Student: The target is a DUF4251 domain-containing protein from Bacteroidota: MKSKIFYALSICNLLAFSFYLFSFSKKENTKVVDFQDKIIKVRGIVVVDSLGVERVIIGSHLPEPNLSSYGSRLNSRDKVGVSGVMLYDAEGQERGGYVTDDGLGNAFLSLDSKTNMQLLLLSEPQGAAAIMLNDHDRKNTITLSTSDGNASVKLKKNDKNIKLYENEK

The starting antibody Fv, numbered sequentially along each chain, is: VH: QVQLVQSGAEVKKPGASVKVSCKASGYNFNYSLIHWVRQAPGQRLEWMGDIFIDGGRTGYNQKFKGRVTITRDTSASTAYMELSSLRSEDTAVYYCARNEFLGLHSWGQGTLVTVSS VL: DIVMTQSPLSLPVTPGEPASISCRSRQSFSFKFLGQNIAWYLQKPGQSPQLLIYKAFLQNSGVPDRFSGSGSGTDFTLKISRVEAEDVGVYYCFQEARRPYTFGGGTKLEIK

Co-folded model of the target and the binder:
């Protein structure tokens, strides 16, 4: 009687240990999925870091900040403004992007501080282009632009516009 | 120096139509985006619609759906806004404005349209 | 439609003093900066509107440095660091992000 119970418990322990070992042997965490010769057609891609913070979003109608998940963000069709690639820092703050807008159709590349847009590359569908640099309080700015057969460089330093072409010598 | 020169003031009866012109100079008109904006006496500015000159693609404020038509003539460097079935509340100054980059950098002088019986 | 609510509606200011004008929307514009096509216009008496600030904070060419714009999301502000007599007129904010594009109700700046 006791020996039959002892063997039954021993067999259960071996089975439990075998399932435990099987779980370890099935661990494959480094496999790269290879889509060689495939074109992937998706509405969006979200890249997360090890803490689950969303760091890069590629998509049409990029989601508004502070939504709880990409799924909620992607399905929020009434809250569209831009499409393309958006960058977020480790705190989840929007730090720039490469996008087109849904309104006027402008193309943008921006790099932001935590509080300001500091660099903007802009191209309009009608052909004008600009590069804009701004410091934190916008007292110091540089703007390069082309439109309508013209080119300009504008410099503001300490809140004063600086003439770059005055009195050619 | 971008200039937008509009047609002169008009007086119309209710039920008539008006067509305001906006002649552009000082830039390549074919690669421009023109907005039409109106202002009734003592009221805020009101966006009516726009046109991308290249290709003639238009967008309209639904408030004016069926009554406003925006067109252009690229050979004359001129945009047009036509408002039909005029009412007394359509009495306003009508502006054309050129969008460049992220704003309406150039405005026409305005065209007063008066609708009265 | 996106409703742009301006305050105050009337702003009497002593010359040399600062002024601040608020523009609010009920709906957030999609991103802090990239989707914010907010502009500020001044309409002086008897004149066409003129652009002061675009993209919420970028100063138009020829606009005095005393004008600055700020804000994001739903709340936008135009500031005048020292009001001058020539600044009299009606100030409008304008969103060009989602059709139909809409102006605020206006703020009449007066010298007192």
């Amino acid at each position: 009687m006791k020996s039959k119970i002892f063997y039954a418990l021993s067999i259960c322990n071996l089975l439990a240990f075998s399932f435990y070992l099987f779980s370890f042997s099935k661990k494959e965490n480094t496999k790269v999925v290879d889509f060689q010769d495939k074109i992937i057609k998706v509405r969006g891609i979200v890249v997360v870091d090890s803490l689950g913070v969303e760091r890069v979003i590629i998509g049409s109608h990029l989601p508004e900040p502070n939504l709880s998940s990409y799924g909620s963000r992607l399905n929020s069709r009434d809250k569209v403004g831009v499409s393309g690639v958006m960058l977020y820092d480790a705190e989840g703050q929007e730090r720039g992007g490469y996008v087109t807008d849904d309104g006027l159709g402008n193309a943008f590349l921006s790099l932001d501080s935590k509080t300001n847009m500091q660099l903007l590359l802009l191209s309009e569908p009608q052909g004008a282009a600009a590069i804009m640099l701004n410091d934190h309080d916008r007292k110091n700015t540089i703007t390069l632009s082309t439109s309508d057969g013209n080119a300009s460089v504008k410099l503001k330093k300490n809140d004063k516009n600086i003439k770059l072409y005055e009195n050619e010598k | 120096q971008v200039q937008l020169v509009q047609s002169g003031a008009e007086v119309k009866k209710p039920g008539a139509s008006v067509k305001v012109s906006c002649k552009a100079s000082g830039y390549n008109f074919n690669y421009s985006l023109i907005h039409w904006v109106r202002q009734a006496p003592g009221q805020r500015l009101e966006w009516m619609g726009d046109i991308f000159i290249d290709g003639g693609r238009t967008g309209y404020n639904q408030k004016f759906k069926g009554r406003v038509t925006i067109t252009r003539d690229t050979s004359a460097s001129t945009a047009y806004m036509e408002l039909s079935s005029l009412r007394s509340e359509d009495t306003a100054v009508y502006y054309c404005a050129r969008n460049e980059f992220l704003g309406l950098h150039s405005w026409g002088q305005g065209t007063l349209v008066t609708v009265s019986s | 439609d996106i409703v742009m609510t301006q305050s105050p509606l009337s702003l009497p200011v002593t010359p040399g003093e600062p002024a601040s004008i608020s523009c609010r929307s009920r709906q957030s514009f999609s991103f802090k900066f990239l989707g914010q096509n907010i502009a500020w216009y001044l309409q002086k008496p008897g004149q066409s509107p003129q652009l002061l600030i675009y993209k919420a904070f970028l100063q138009n060419s020829g606009v005095p440095d005393r004008f600055s714009g700020s804000g994001s999301g739903t709340d936008f502000t135009l500031k005048i660091s020292r009001v001058e007599a020539e600044d009299v007129g009606v100030y409008y904010c304008f969103q060009e992000a989602r059709r139909p594009y809409t102006f605020g109700g206006g703020t009449k700046l007066e010298i007192k």

Where does it sit?

Tutor: Heavy-chain loops cover the target's L104, the stretch from L122 to A130, and D148. Light-chain loops reach a hydrophobic patch around V82, M86 and F108, plus M117 and R138. Every structure and binding outcome here is computed, not measured.

Student: Do heavy-chain N99→Q and light-chain F33→Y make it a weaker binder?

Tutor: Not weaker, just about equivalent in the prediction. In CDR-H3, glutamine loses the backbone hydrogen bond to target Q126. In CDR-L1, tyrosine trades target M117 for R77, V99, F108, S110 and L120. Loss and gain may cancel, and the starting design remains the incumbent.

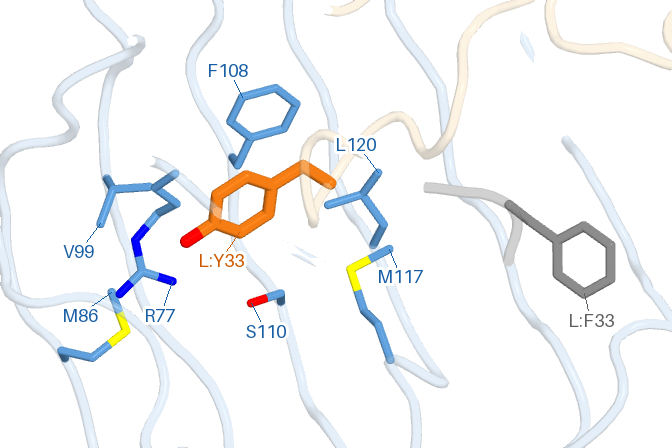
Light-chain F33→Y near target F108 and M117, with the old side chain gray, the new one orange and target residues blue. Throughout, dashed lines are the polar contacts of just the one model drawn; a bond that most other predictions lack is treated as absent in the text.

Student: Is binding lost with heavy-chain F101→Y and light-chain S30→G?

Tutor: No, a gain is predicted, and this becomes the incumbent. The CDR-H3 tyrosine keeps the backbone hydrogen bond to target E124 and contact with A130, though it touches less than phenylalanine does. CDR-L1 position 30 only skims target E64 and P65 either way. Light-chain F57 picks up target N134, but the contacts don't really explain the gain.

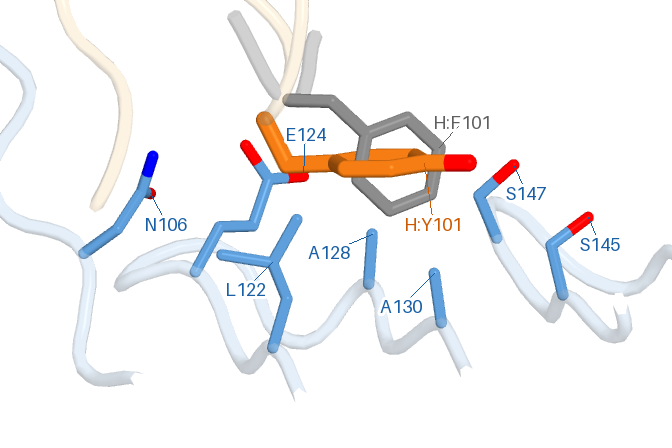
Heavy-chain F101→Y among target L122, E124 and A130.

Student: With heavy-chain Y31→W and L33→K, does it bind more tightly than the incumbent?

Tutor: No, far less tightly, by prediction, with no reliable placement on the target. In CDR-H1, Y31 only grazes target P125 and Q126, while L33 rests against L104. A charge beside that leucine could be costly, though tryptophan's bulk may contribute.

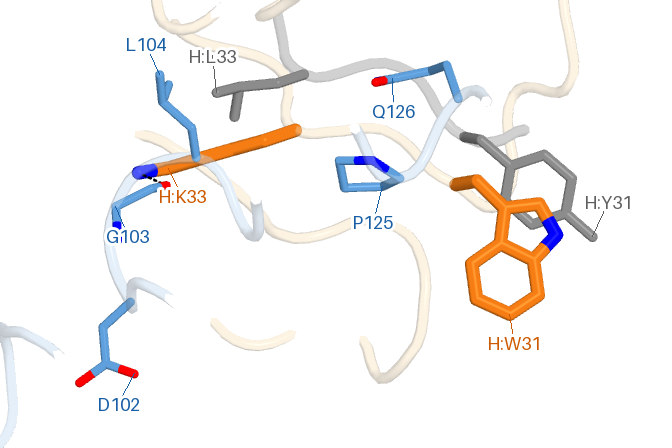
Heavy-chain L33→K and Y31→W near target L104, P125 and Q126.

Student: Do heavy-chain F52→P and Y101→R disrupt association?

Tutor: Yes, predicted association is severely disrupted, and the arrangement becomes uncertain. Proline removes the CDR-H2 ring lying over target L104 and G105 and may distort the loop. Arginine replaces the ring beside target A130 with a flexible, charged chain. Either could be responsible.

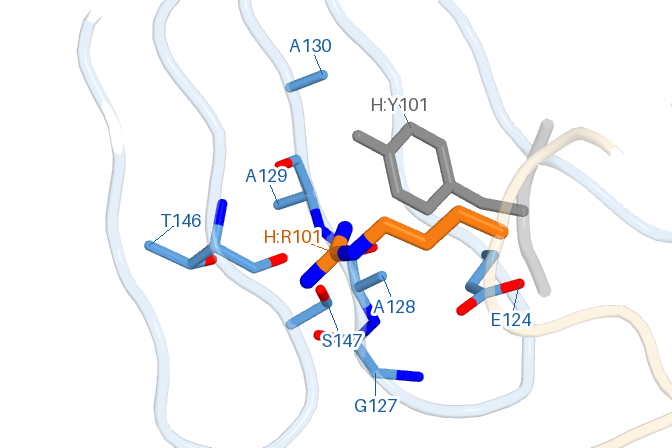
Heavy-chain Y101→R, overlaid on the earlier design's pose, near target E124, A128 and A130.

Student: Would light-chain F31→I and F57→L weaken it?

Tutor: Yes, it is predicted to be much weaker, with no dependable docking. F31 in CDR-L1 spreads across target L62, P65, V82 and M86, and F57 in CDR-L2 meets N134, R138 and T141. Both replacements stay hydrophobic, so ring size or flatness probably matters in at least one place.

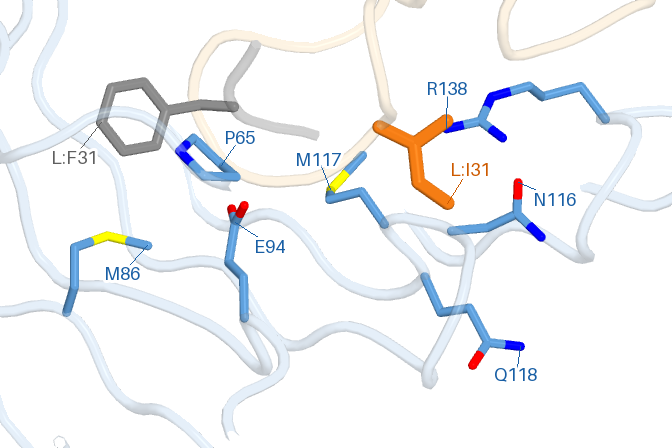
Light-chain F31→I, overlaid on the earlier design's pose, near target P65, M86 and E94.

Student: Does binding drop with heavy-chain Y101→H and light-chain F33→T?

Tutor: Yes, predicted binding declines. Histidine adds hydrogen bonding to target E124 but leaves A130. Threonine bonds to target S110 and keeps F108, yet gives up V82, M86 and V99. The new polar contacts apparently don't repay the lost hydrophobic burial.

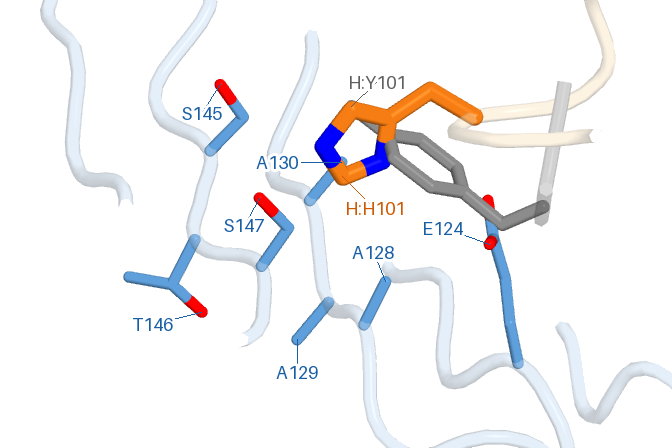
Heavy-chain Y101→H beside target E124, A128 and S145.

Student: Does the design with heavy-chain Y31→I and Y101→R bind more tightly?

Tutor: No, far less tightly in the prediction, and no trustworthy complex emerges. Y31 has little contact to lose, whereas Y101 meets target E124 and A130. Arginine at 101 recurs in a collapse, making it the likelier culprit.

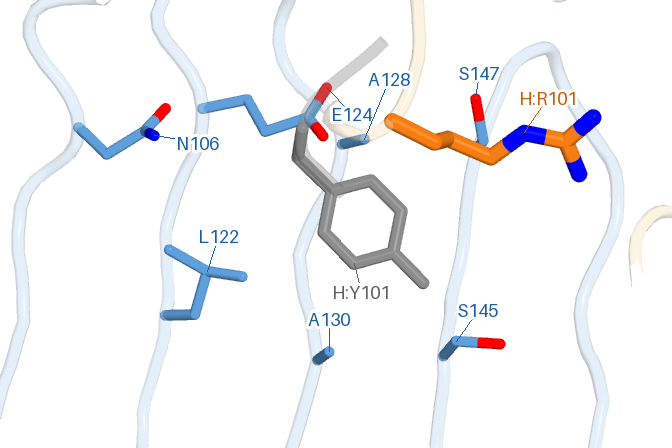
Heavy-chain Y101→R near target L122, E124 and A130.

Student: Is association disrupted by heavy-chain R98→M and light-chain Q36→L?

Tutor: Yes, heavily, as modelled. Methionine in CDR-H3 forfeits the salt bridge to target D148. Leucine in CDR-L1 cannot keep glutamine's hydrogen bond to target R138 and only brushes M117. Both substitutions deprive a charged target residue of a partner, which plausibly explains the drop.

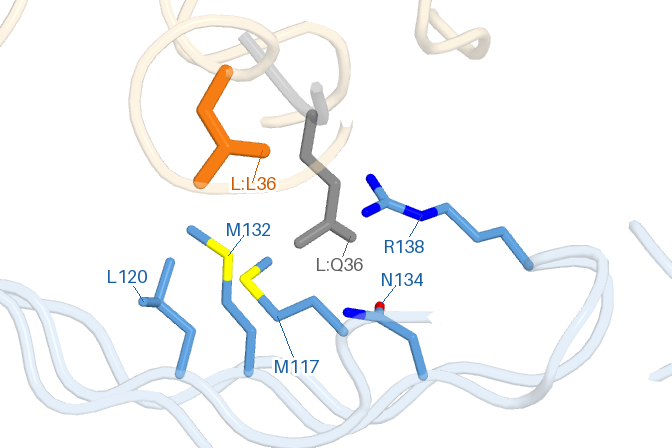
Light-chain Q36→L near target M117, L120 and R138.

Student: Do heavy-chain Y31→I and light-chain Q36→D make a weaker binder?

Tutor: Not weaker; predicted to be stronger, in fact, so this is the new incumbent. Aspartate turns the hydrogen bond with target R138 into a salt bridge, and isoleucine settles against target Q126. Charge pairing is an attractive explanation, though either substitution could contribute. Isoleucine's acceptability here also adds to the suspicion against heavy-chain R101.

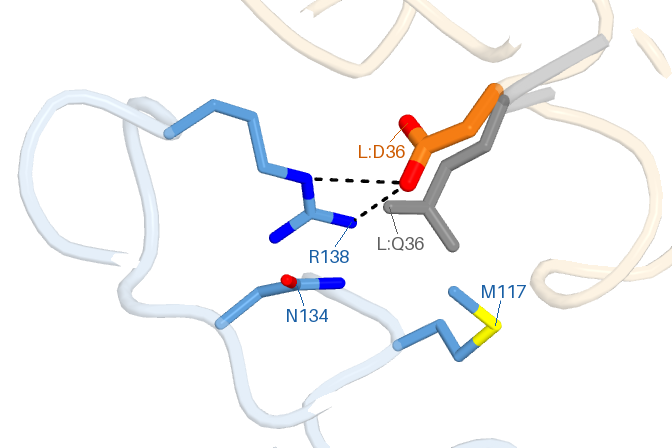
Light-chain Q36→D near target M117, N134 and R138.

Student: Is binding lost with heavy-chain Y101→F and light-chain F33→I?

Tutor: Yes, computed binding declines. Phenylalanine actually touches more than tyrosine, adding target A128 through A130 and S145. Isoleucine, like threonine before it, loses target V82, M86 and V99. That repetition suggests light-chain 33 needs a ring's reach, though the missing hydroxyl may matter too.

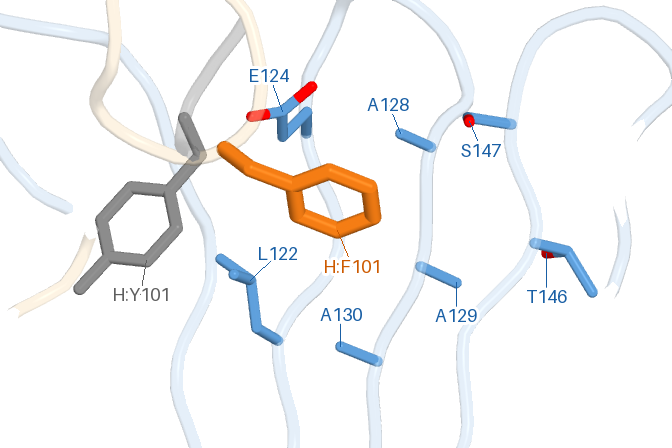
Heavy-chain Y101→F among target L122, E124 and A130.

Student: Do light-chain L34→S and K55→R give tighter binding than the incumbent?

Tutor: No, predicted binding is looser. Serine in CDR-L1 abandons target F108 and only skims V80, while CDR-L2 position 55 touches target M132 with either side chain. The lost hydrophobic contact seems the likelier cause.

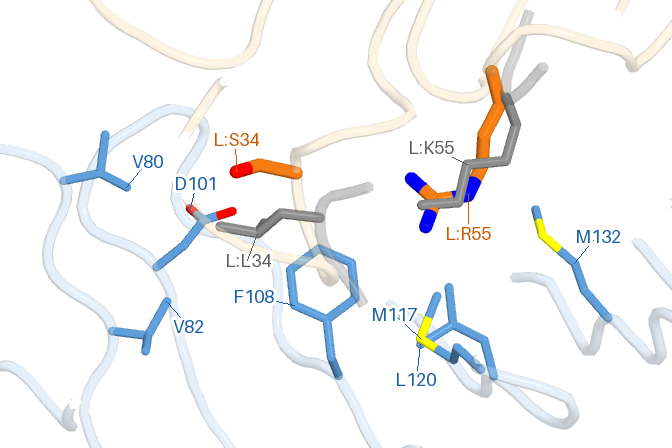
Light-chain K55→R and L34→S near target V80, F108 and M132.

Student: Do heavy-chain N99→E and light-chain K32→I disrupt association?

Tutor: Yes, modelled association suffers. Glutamate keeps the backbone bond to target Q126 but brings negative charge near E124. In CDR-L1, isoleucine retains its backbone bond to target E94 but lacks lysine's amine, which bonds to the backbone of E94 and K114. Repulsion and lost bonding could both count.

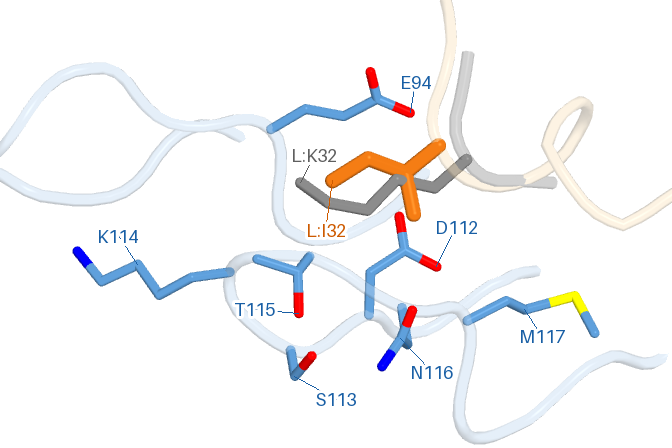
Light-chain K32→I beside target E94, K114 and M117.

Student: Is it a weaker binder with heavy-chain N99→Y and light-chain Q59→R?

Tutor: No, stronger by prediction, and it becomes the incumbent. Tyrosine gives up the backbone bond to target Q126, but lies against L104 and hydrogen bonds to N106 and E124. In CDR-L2, arginine exchanges a backbone bond to target K154 for a salt bridge with D159 and a hydrogen bond to N161. Both look complementary, so the credit can't be divided.

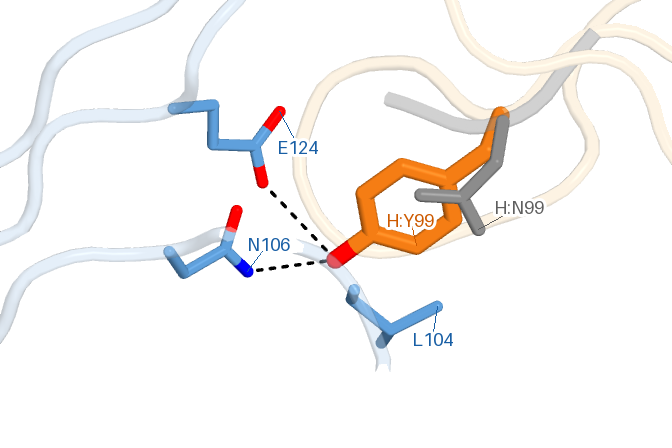
Heavy-chain N99→Y among target L104, N106 and E124.

Student: Does binding fall with heavy-chain Y99→S and light-chain F31→Y?

Tutor: Yes, predicted binding falls steeply. Serine restores the backbone bond to target Q126 but loses L104, N106 and E124. The light-chain tyrosine bonds to the backbone of target P63 while leaving L62, V80 and V82, so its hydroxyl may pull the ring off that hydrophobic surface.

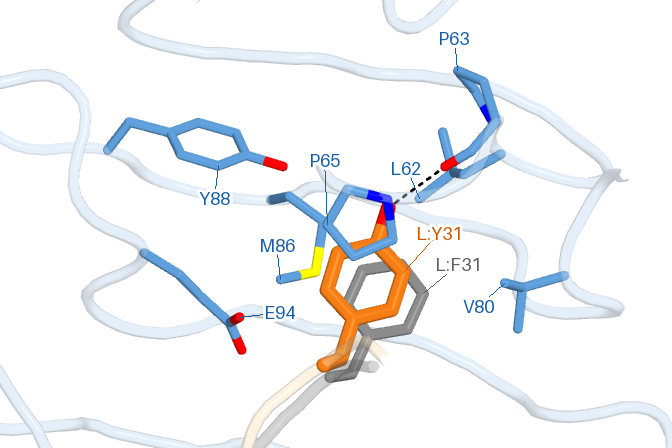
Light-chain F31→Y near target L62, P63, P65 and M86.

Student: With heavy-chain H35→F and light-chain L58→I, does it bind more tightly?

Tutor: No, about as tightly, according to the prediction. Phenylalanine in CDR-H1 makes fuller contact with target L104, but heavy-chain Y99 loses its bonds to N106 and E124. Isoleucine in CDR-L2 keeps target M132 and drops T141. These shifts may offset each other, and the incumbent stays.

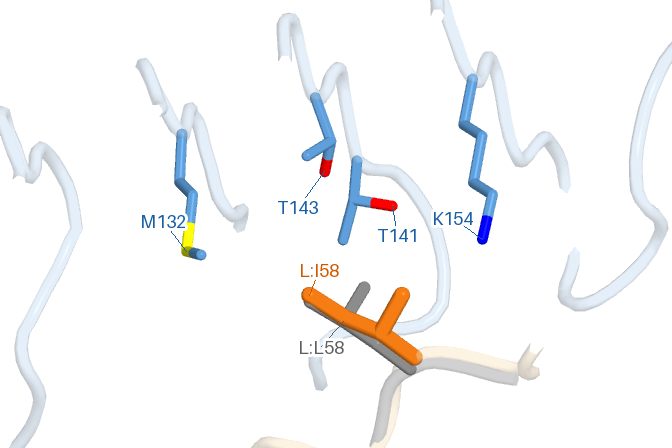
Light-chain L58→I near target M132 and T141.

Student: Which design is best overall?

Tutor: The one carrying heavy-chain Y31→I, N99→Y and F101→Y with light-chain S30→G, Q36→D and Q59→R. It is predicted to bind far better than the start, with a confidently modelled interface: VH: QVQLVQSGAEVKKPGASVKVSCKASGYNFNISLIHWVRQAPGQRLEWMGDIFIDGGRTGYNQKFKGRVTITRDTSASTAYMELSSLRSEDTAVYYCARYEYLGLHSWGQGTLVTVSS VL: DIVMTQSPLSLPVTPGEPASISCRSRQSFGFKFLGDNIAWYLQKPGQSPQLLIYKAFLRNSGVPDRFSGSGSGTDFTLKISRVEAEDVGVYYCFQEARRPYTFGGGTKLEIK

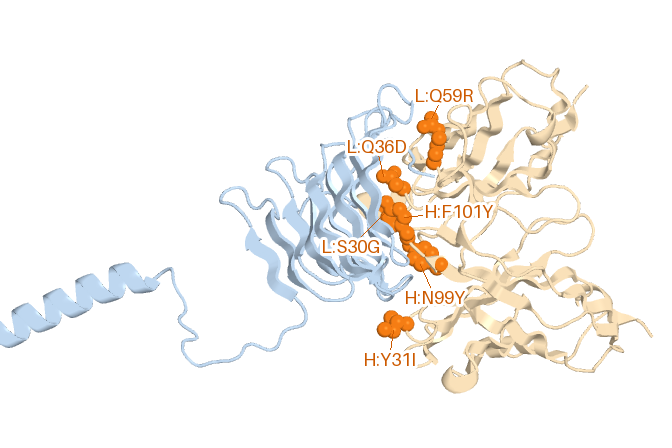
The final complex, with the target pale blue, the binder pale orange and side chains differing from the start as orange spheres.

Student: What does this target want from a binder?

Tutor: Since the substitutions come in pairs, individual preferences are inferences. The predictions favor broad hydrophobic cover: light-chain F31, an aromatic at 33 and L34 over the target's V82, M86 and F108 patch, with light-chain F57 near R138. They favor heavy-chain L33 and F52 around target L104, and heavy-chain tyrosines at 99 and 101 beside target E124.

They also favor matched charges: heavy-chain R98 with target D148, and light-chain K32, D36 and R59 with target E94, R138 and D159, respectively. They disfavor shrinking the aromatic side chains, trading hydrophobic contact for a hydrogen bond, and stripping target charges of their partners. On the heavy chain, they also argue against lysine at 33, glutamate at 99 and, most clearly, arginine at 101.